# Reading an interface: a minibinder for a YkgJ family protein

A proline sits in an exposed loop of our target, an archaeal YkgJ family cysteine cluster protein. Its ring offers a nonpolar surface among charged neighbors, and nearby lies a patch formed by an isoleucine, a tyrosine and a leucine.

Target sequence: MMILCQPNELKLSCFGCCGNSYTNKKKIIRDIRKNTLEFENKKSLKSFMTRTTELRSSGICANLILKDEKFFCPGHPQLNKNIDYRNLDPDCHKEHICKTYSLFQTWNKEKQKQFLNFLKSKKLNSYAYSIRLDNNYLLEEFERGAKNQKD

Starting binder, a 73-residue helical miniprotein: GISYEDLRDRWRSLFREFALAAIAVELGEDVAANRARAAAVRRELLPVLRELLRMRGDEHYEHLIRRAEGYQQ

Predicted structure:
Amino acid sequence: MMILCQPNELKLSCFGCCGNSYTNKKKIIRDIRKNTLEFENKKSLKSFMTRTTELRSSGICANLILKDEKFFCPGHPQLNKNIDYRNLDPDCHKEHICKTYSLFQTWNKEKQKQFLNFLKSKKLNSYAYSIRLDNNYLLEEFERGAKNQKD
Amino acid sequence: GISYEDLRDRWRSLFREFALAAIAVELGEDVAANRARAAAVRRELLPVLRELLRMRGDEHYEHLIRRAEGYQQ
Repeated sequence: MMILCQPNELKLSCFGCCGNSYTNKKKIIRDIRKNTLEFENKKSLKSFMTRTTELRSSGICANLILKDEKFFCPGHPQLNKNIDYRNLDPDCHKEHICKTYSLFQTWNKEKQKQFLNFLKSKKLNSYAYSIRLDNNYLLEEFERGAKNQKD
Repeated sequence: GISYEDLRDRWRSLFREFALAAIAVELGEDVAANRARAAAVRRELLPVLRELLRMRGDEHYEHLIRRAEGYQQ
């Protein structure tokens, strides 16, 4: 799991890269609950990952589930001994990463830690975290605060 | 000729068969047979993806072609 996608230290999870053209919270959560029920009713991970390939009407990936207050794709290789079950979904853009994570990977360890502490101070739930990470609001707020601190 | 929708349905079925065989190899399931099946399905899949790329020019088809070509032999 990518550090910012499943930051265990913050007990947060992100679905931002698992969809696009998101509608609203009500529709997104409805569709994630539907996905989760479908996951619970399938006999295998293979059958779950091959059941459909299109985004839900809310914009969320049909494979994205919510379990134990965490958003995740059960096909992710980090959950499956490096076997990537996302390959069964030909519409998954698994190589895509968000701008915030792309920049985070270029920062030194001190700046990475500062960003994680900033995120902790925001006391976010995972839904708000997902939306604000995906739309770069958290990145921009962090960079604005860092600039002011230097002044 | 063949419609975009028919060709799209064909590649999606072939890609699923390819991915299932490739995953079975990674799991150690019937390795020789599934390796042969993945290779055979890839031979049918790649021309279909290339035709779809010509028809629509979608970058996603380029990524799918690279994934299929990159499958270890």

The binder's helix 1 runs across the target's Pro90 and the patch of Ile83, Tyr85 and Leu88, while helix 3 meets the target loop from Pro90 to Glu95. All structures and binding verdicts here come from computation, and none has been checked by experiment. Each candidate carries substitutions in the binder and is compared with the incumbent, the best design so far.

## The outer surface and the end of helix 1

The first candidate combines D9R and V41T and is predicted to bind better than the starting design. Neither position, in helix 1 and helix 2 respectively, has a steady target contact before or after, and the binder's Arg12 stops packing against target Thr53. The contacts do not explain the gain, and neither substitution can be credited alone. Both carry forward.

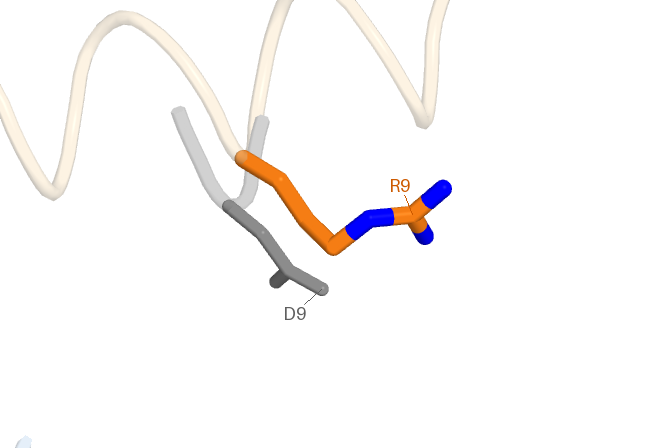
D9R, with no target residue near enough to draw; close-ups show old side chains in gray, new ones in orange and target residues in blue. Throughout, dashed lines are the polar contacts of just the one model drawn; the discussion ignores those that don't recur across predictions.

With L27Y and E29L, predicted binding is far worse. In the incumbent, Leu27 rests against target Ile83, and Glu29, in the following loop, forms a salt bridge with target Lys46. Leucine cannot make that bridge, and tyrosine is bulkier than the residue it replaces, but the candidate has no reliable pose in which to check either explanation.

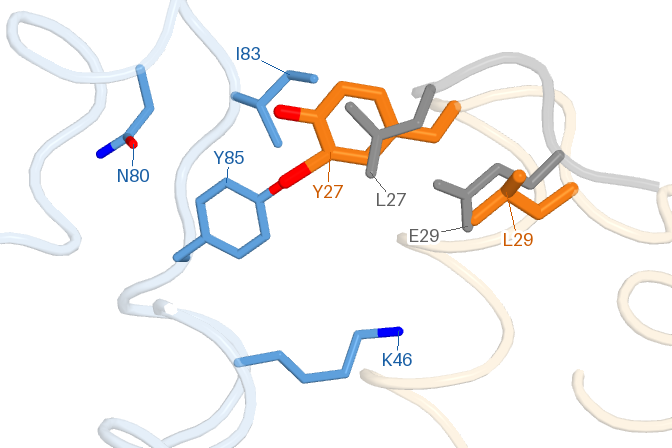
L27Y and E29L near target Lys46, Asn80, Ile83 and Tyr85.

## Around the target's proline loop

R67E is predicted to bind worse. Arg67, in the binder's helix 3, hydrogen-bonds to the backbone of target Cys92, packs against Lys94 and forms a salt bridge with Glu95. Reversing its charge turns the like-charge encounter with Lys94 into a salt bridge, but gives up the other interactions. That seems a poor trade, even with new contacts elsewhere.

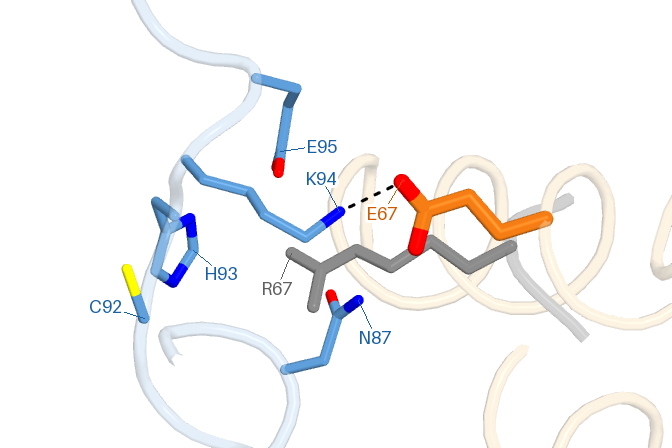
R67E beside target Cys92, Lys94 and Glu95.

The W11F candidate is predicted to bind better and becomes the incumbent. Both rings, on helix 1, pack against target Pro90. With phenylalanine in place, the binder's Arg12 also reaches Pro90 and its Arg8 pairs with target Asp91, although its Ala19 loses touch with target Asn87. The smaller ring may let this part of the helix settle more comfortably.

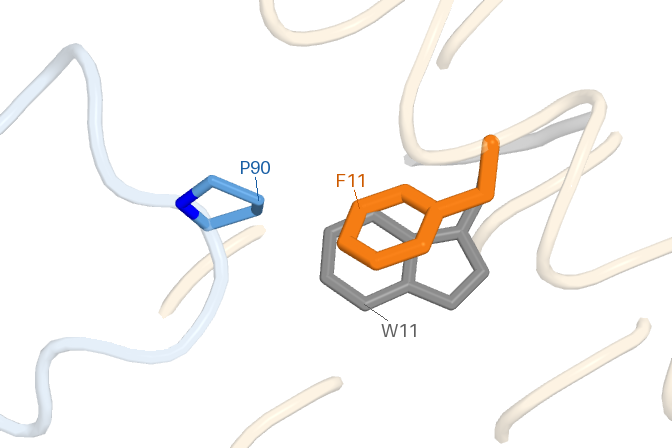
W11F against target Pro90.

R8G leaves predicted binding about the same, so Arg8 stays. Glycine removes the salt bridge to target Asp91, and the binder's Arg12 no longer packs on Pro90. Those contacts therefore seem unlikely to be the main reason for the preceding gain.

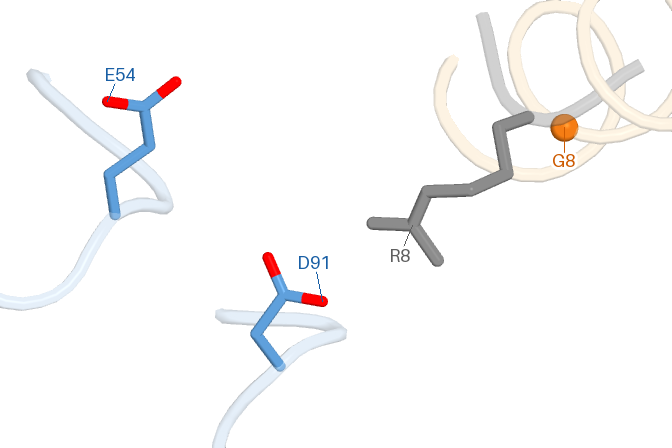
R8G near target Glu54 and Asp91.

For R67P, the prediction is far worse binding. Proline keeps none of the arginine's contacts with target Cys92, Lys94 and Glu95. It also lacks a backbone NH and may distort helix 3, which could explain why it costs more than glutamate.

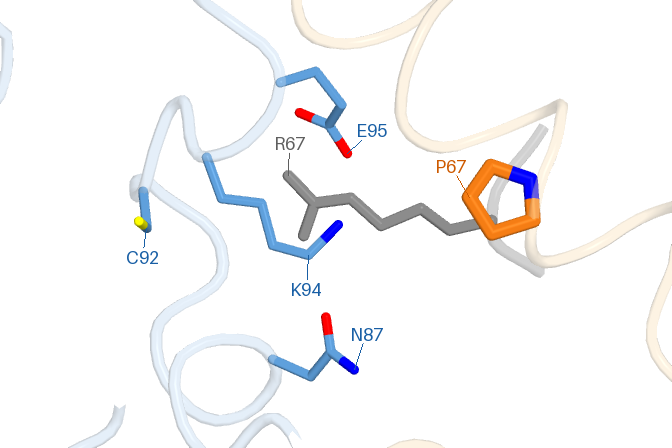
R67P near target Cys92, Lys94 and Glu95.

S13P is predicted to bind about as well as the incumbent and is not kept. Neither serine nor proline at this helix 1 position touches the target steadily. The binder's Arg12 and Glu26 lose their packing on target Pro90 and Ile83, respectively, without evident cost. Proline usually strains a helix, and the contacts do not say why it is tolerated here.

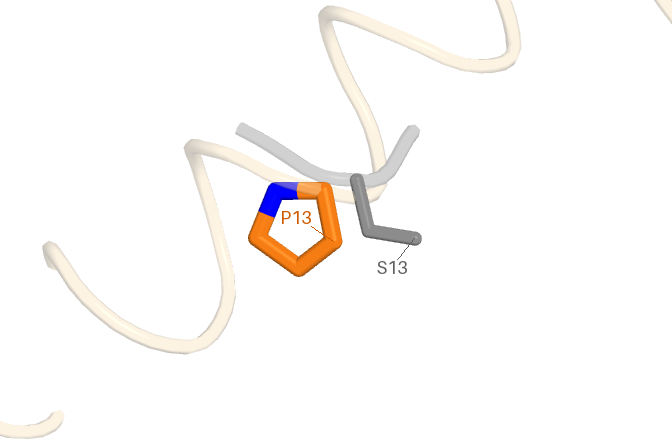
S13P, with no target residue close enough to appear.

## Along helix 1

Together, R12K and E29D are predicted to bind worse. Lys12 keeps the arginine's contacts with target Pro90 and Asp91, and adds a hydrogen bond to Thr53 and a salt bridge to Glu54. Asp29, one carbon shorter than glutamate, loses the bridge to target Lys46. That loss is a plausible cause, though the pair does not isolate it.

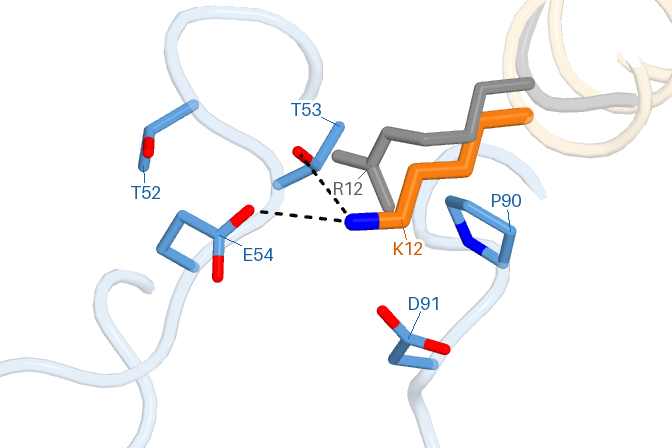
R12K among target Thr53, Glu54, Pro90 and Asp91.

A candidate with L27F alone is predicted to bind far worse. Leucine packs on target Ile83, whereas phenylalanine touches both Ile83 and Tyr85, so no lost contact accounts for the result. Perhaps an aromatic ring fits this end of the helix poorly, which would also agree with the earlier candidate containing Tyr27.

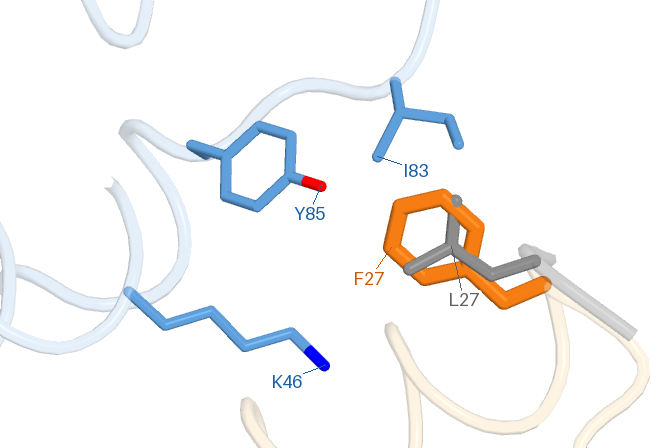
L27F beside target Lys46, Ile83 and Tyr85.

Predicted binding is better with F15I, which joins the incumbent. Phe15 packs on target Asn87 and Pro90. Isoleucine keeps only Pro90, while the binder's Ala19, one turn along, takes up the Asn87 contact. As at position 11, a smaller hydrophobic side chain may seat the helix better against the proline.

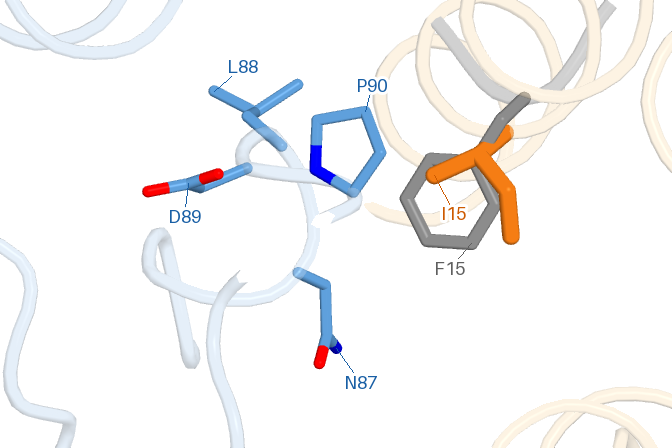
F15I near target Asn87, Leu88 and Pro90.

Pairing I15M with R16K makes little difference to predicted binding, and the incumbent stands. Methionine still packs on target Pro90. Lysine retains the arginine's hydrogen bond to the backbone of target Thr50, though its packing shifts from Thr50 to Pro90. Each substitution preserves the basic chemistry of its position, which probably explains the tolerance.

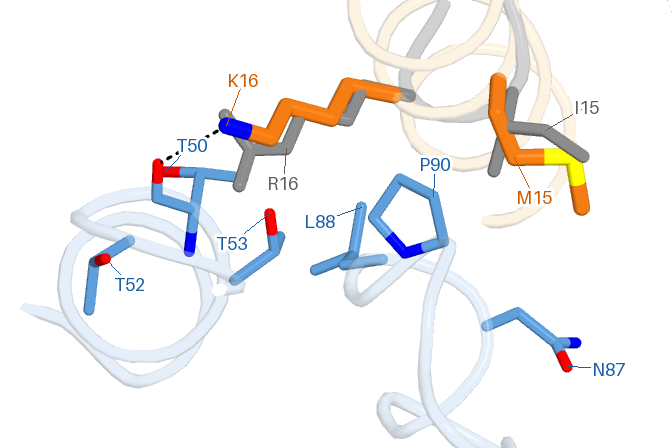
I15M and R16K near target Thr50, Leu88 and Pro90.

## Helix 3 and the target's backbone

H60D is predicted to bind far worse. The binder's His60 hydrogen-bonds to the backbone of target Pro90 and packs against His93. Aspartate, normally unable to donate a hydrogen bond to a carbonyl, loses that bond and only grazes His93. The binder's Arg67 also stops packing on target Lys94, suggesting that His60 helps position helix 3.

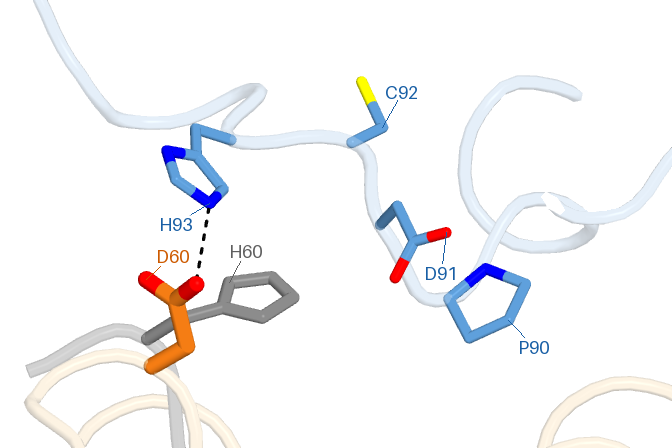
H60D beside target Pro90, Asp91 and His93.

R67Y gives a candidate predicted to bind worse. Tyrosine packs on target Asn87 and abandons Cys92, Lys94 and Glu95; a new hydrogen bond from the binder's His60 to Glu95 apparently does not compensate. Like glutamate and proline, tyrosine fails to reproduce arginine's combination of a backbone hydrogen bond and a salt bridge to Glu95.

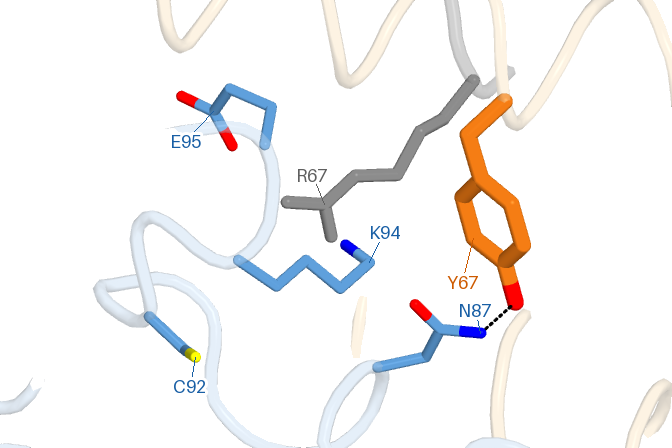
R67Y near target Asn87, Cys92, Lys94 and Glu95.

When R16Y accompanies R67Y, the candidate is predicted to bind far worse than the incumbent. Tyr67 again packs on target Asn87. Tyr16 packs on target Thr50 and Leu88 but loses the hydrogen bond to the Thr50 backbone, and the binder's Leu20 leaves target Lys46. Because R67Y alone costs less, R16Y appears to add its own penalty, perhaps through that bond, which lysine preserves.

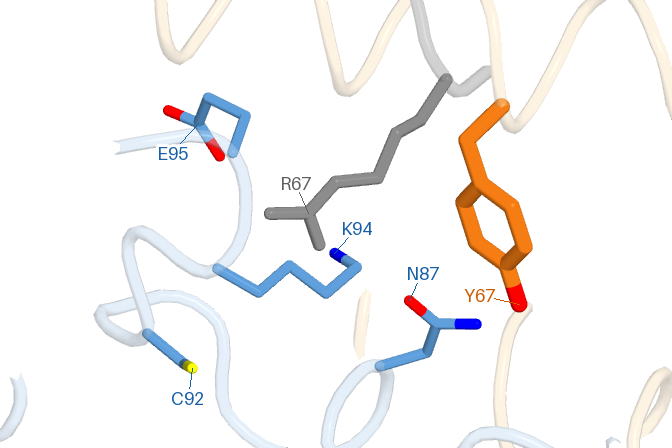
R67Y, from the candidate that also carries R16Y, near target Asn87, Cys92 and Glu95.

## Beside the target's Leu88

The prediction for A19K is far worse binding. The binder's Ala19 tucks its methyl group against target Asn87 and Leu88. No dependable pose emerges with lysine, so we can only infer that a long, charged side chain finds no room there.

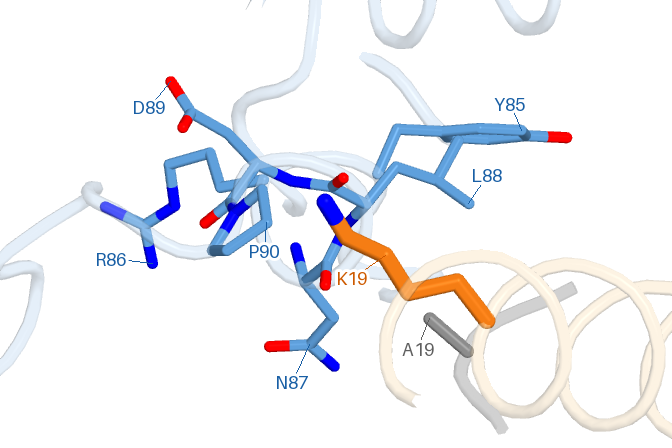
A19K laid onto the incumbent's pose, near target Tyr85, Asn87 and Leu88.

A candidate combining L20I and H60R is predicted to bind far worse. Leu20 packs on target Lys46 and Leu88, but isoleucine keeps only Leu88. Arg60 still packs on target His93 yet, like aspartate, lacks the hydrogen bond to the Pro90 backbone. The binder's Arg67 also loses its bridge to target Glu95. Either substitution could be responsible.

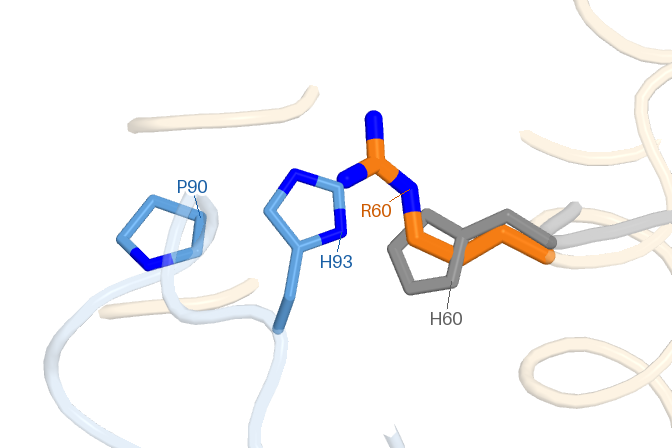
H60R near target Pro90 and His93, with the incumbent laid onto the new pose.

L20I with E29D is also predicted to bind far worse. Ile20 makes only glancing contact with target Lys46 and Leu88, and Asp29 again lacks the bridge to Lys46. Isoleucine branches closer to the backbone than leucine and may reach less well, although neither substitution is tested alone.

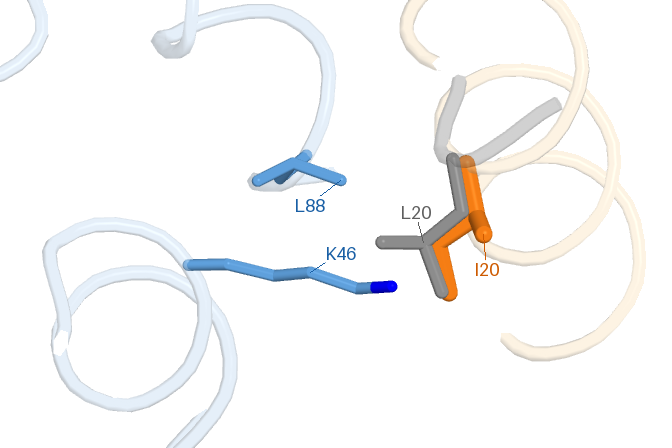
L20I beside target Lys46 and Leu88.

## The assembled interface

The best design overall carries D9R, W11F, F15I and V41T. It has a confidently modelled interface and is predicted to bind far better than the starting design.

Final sequence: GISYEDLRRRFRSLIREFALAAIAVELGEDVAANRARAAATRRELLPVLRELLRMRGDEHYEHLIRRAEGYQQ

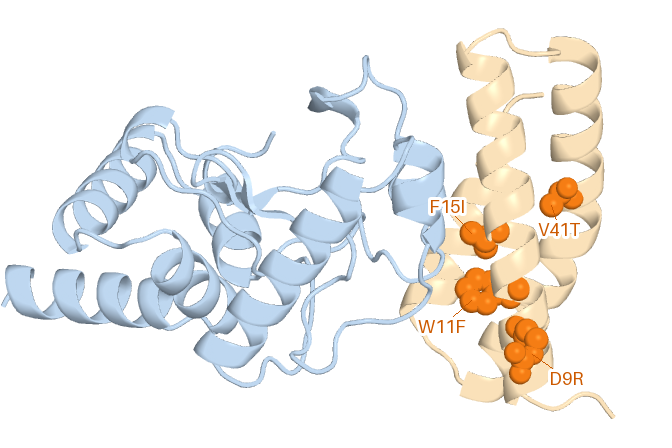
The final complex, with the target in pale blue, the binder in pale orange and side chains that differ from the start as orange spheres.

Around target Pro90, the predictions favor hydrophobic side chains of moderate size: phenylalanine at binder position 11 and isoleucine at 15. Along the target's Ile83, Tyr85 and Leu88, they favor keeping the binder's small Ala19 and aliphatic Leu20 and Leu27; Ile23 also packs here but is never varied.

For polar contacts, they favor hydrogen bonds to the target's backbone: from binder Arg16, or possibly lysine, to Thr50, from His60 to Pro90, and from Arg67 to Cys92, with that arginine also pairing with Glu95. Binder Glu29 seems to need its length to reach target Lys46, though the evidence comes only from paired substitutions. Binder Arg12 pairs with target Asp91, while Arg8's bridge to the same residue appears dispensable.

The predictions argue against aromatic rings at binder position 27, lysine at 19, and replacements at 16, 60 or 67 that give up the backbone hydrogen bonds, even when they offer new contacts in exchange.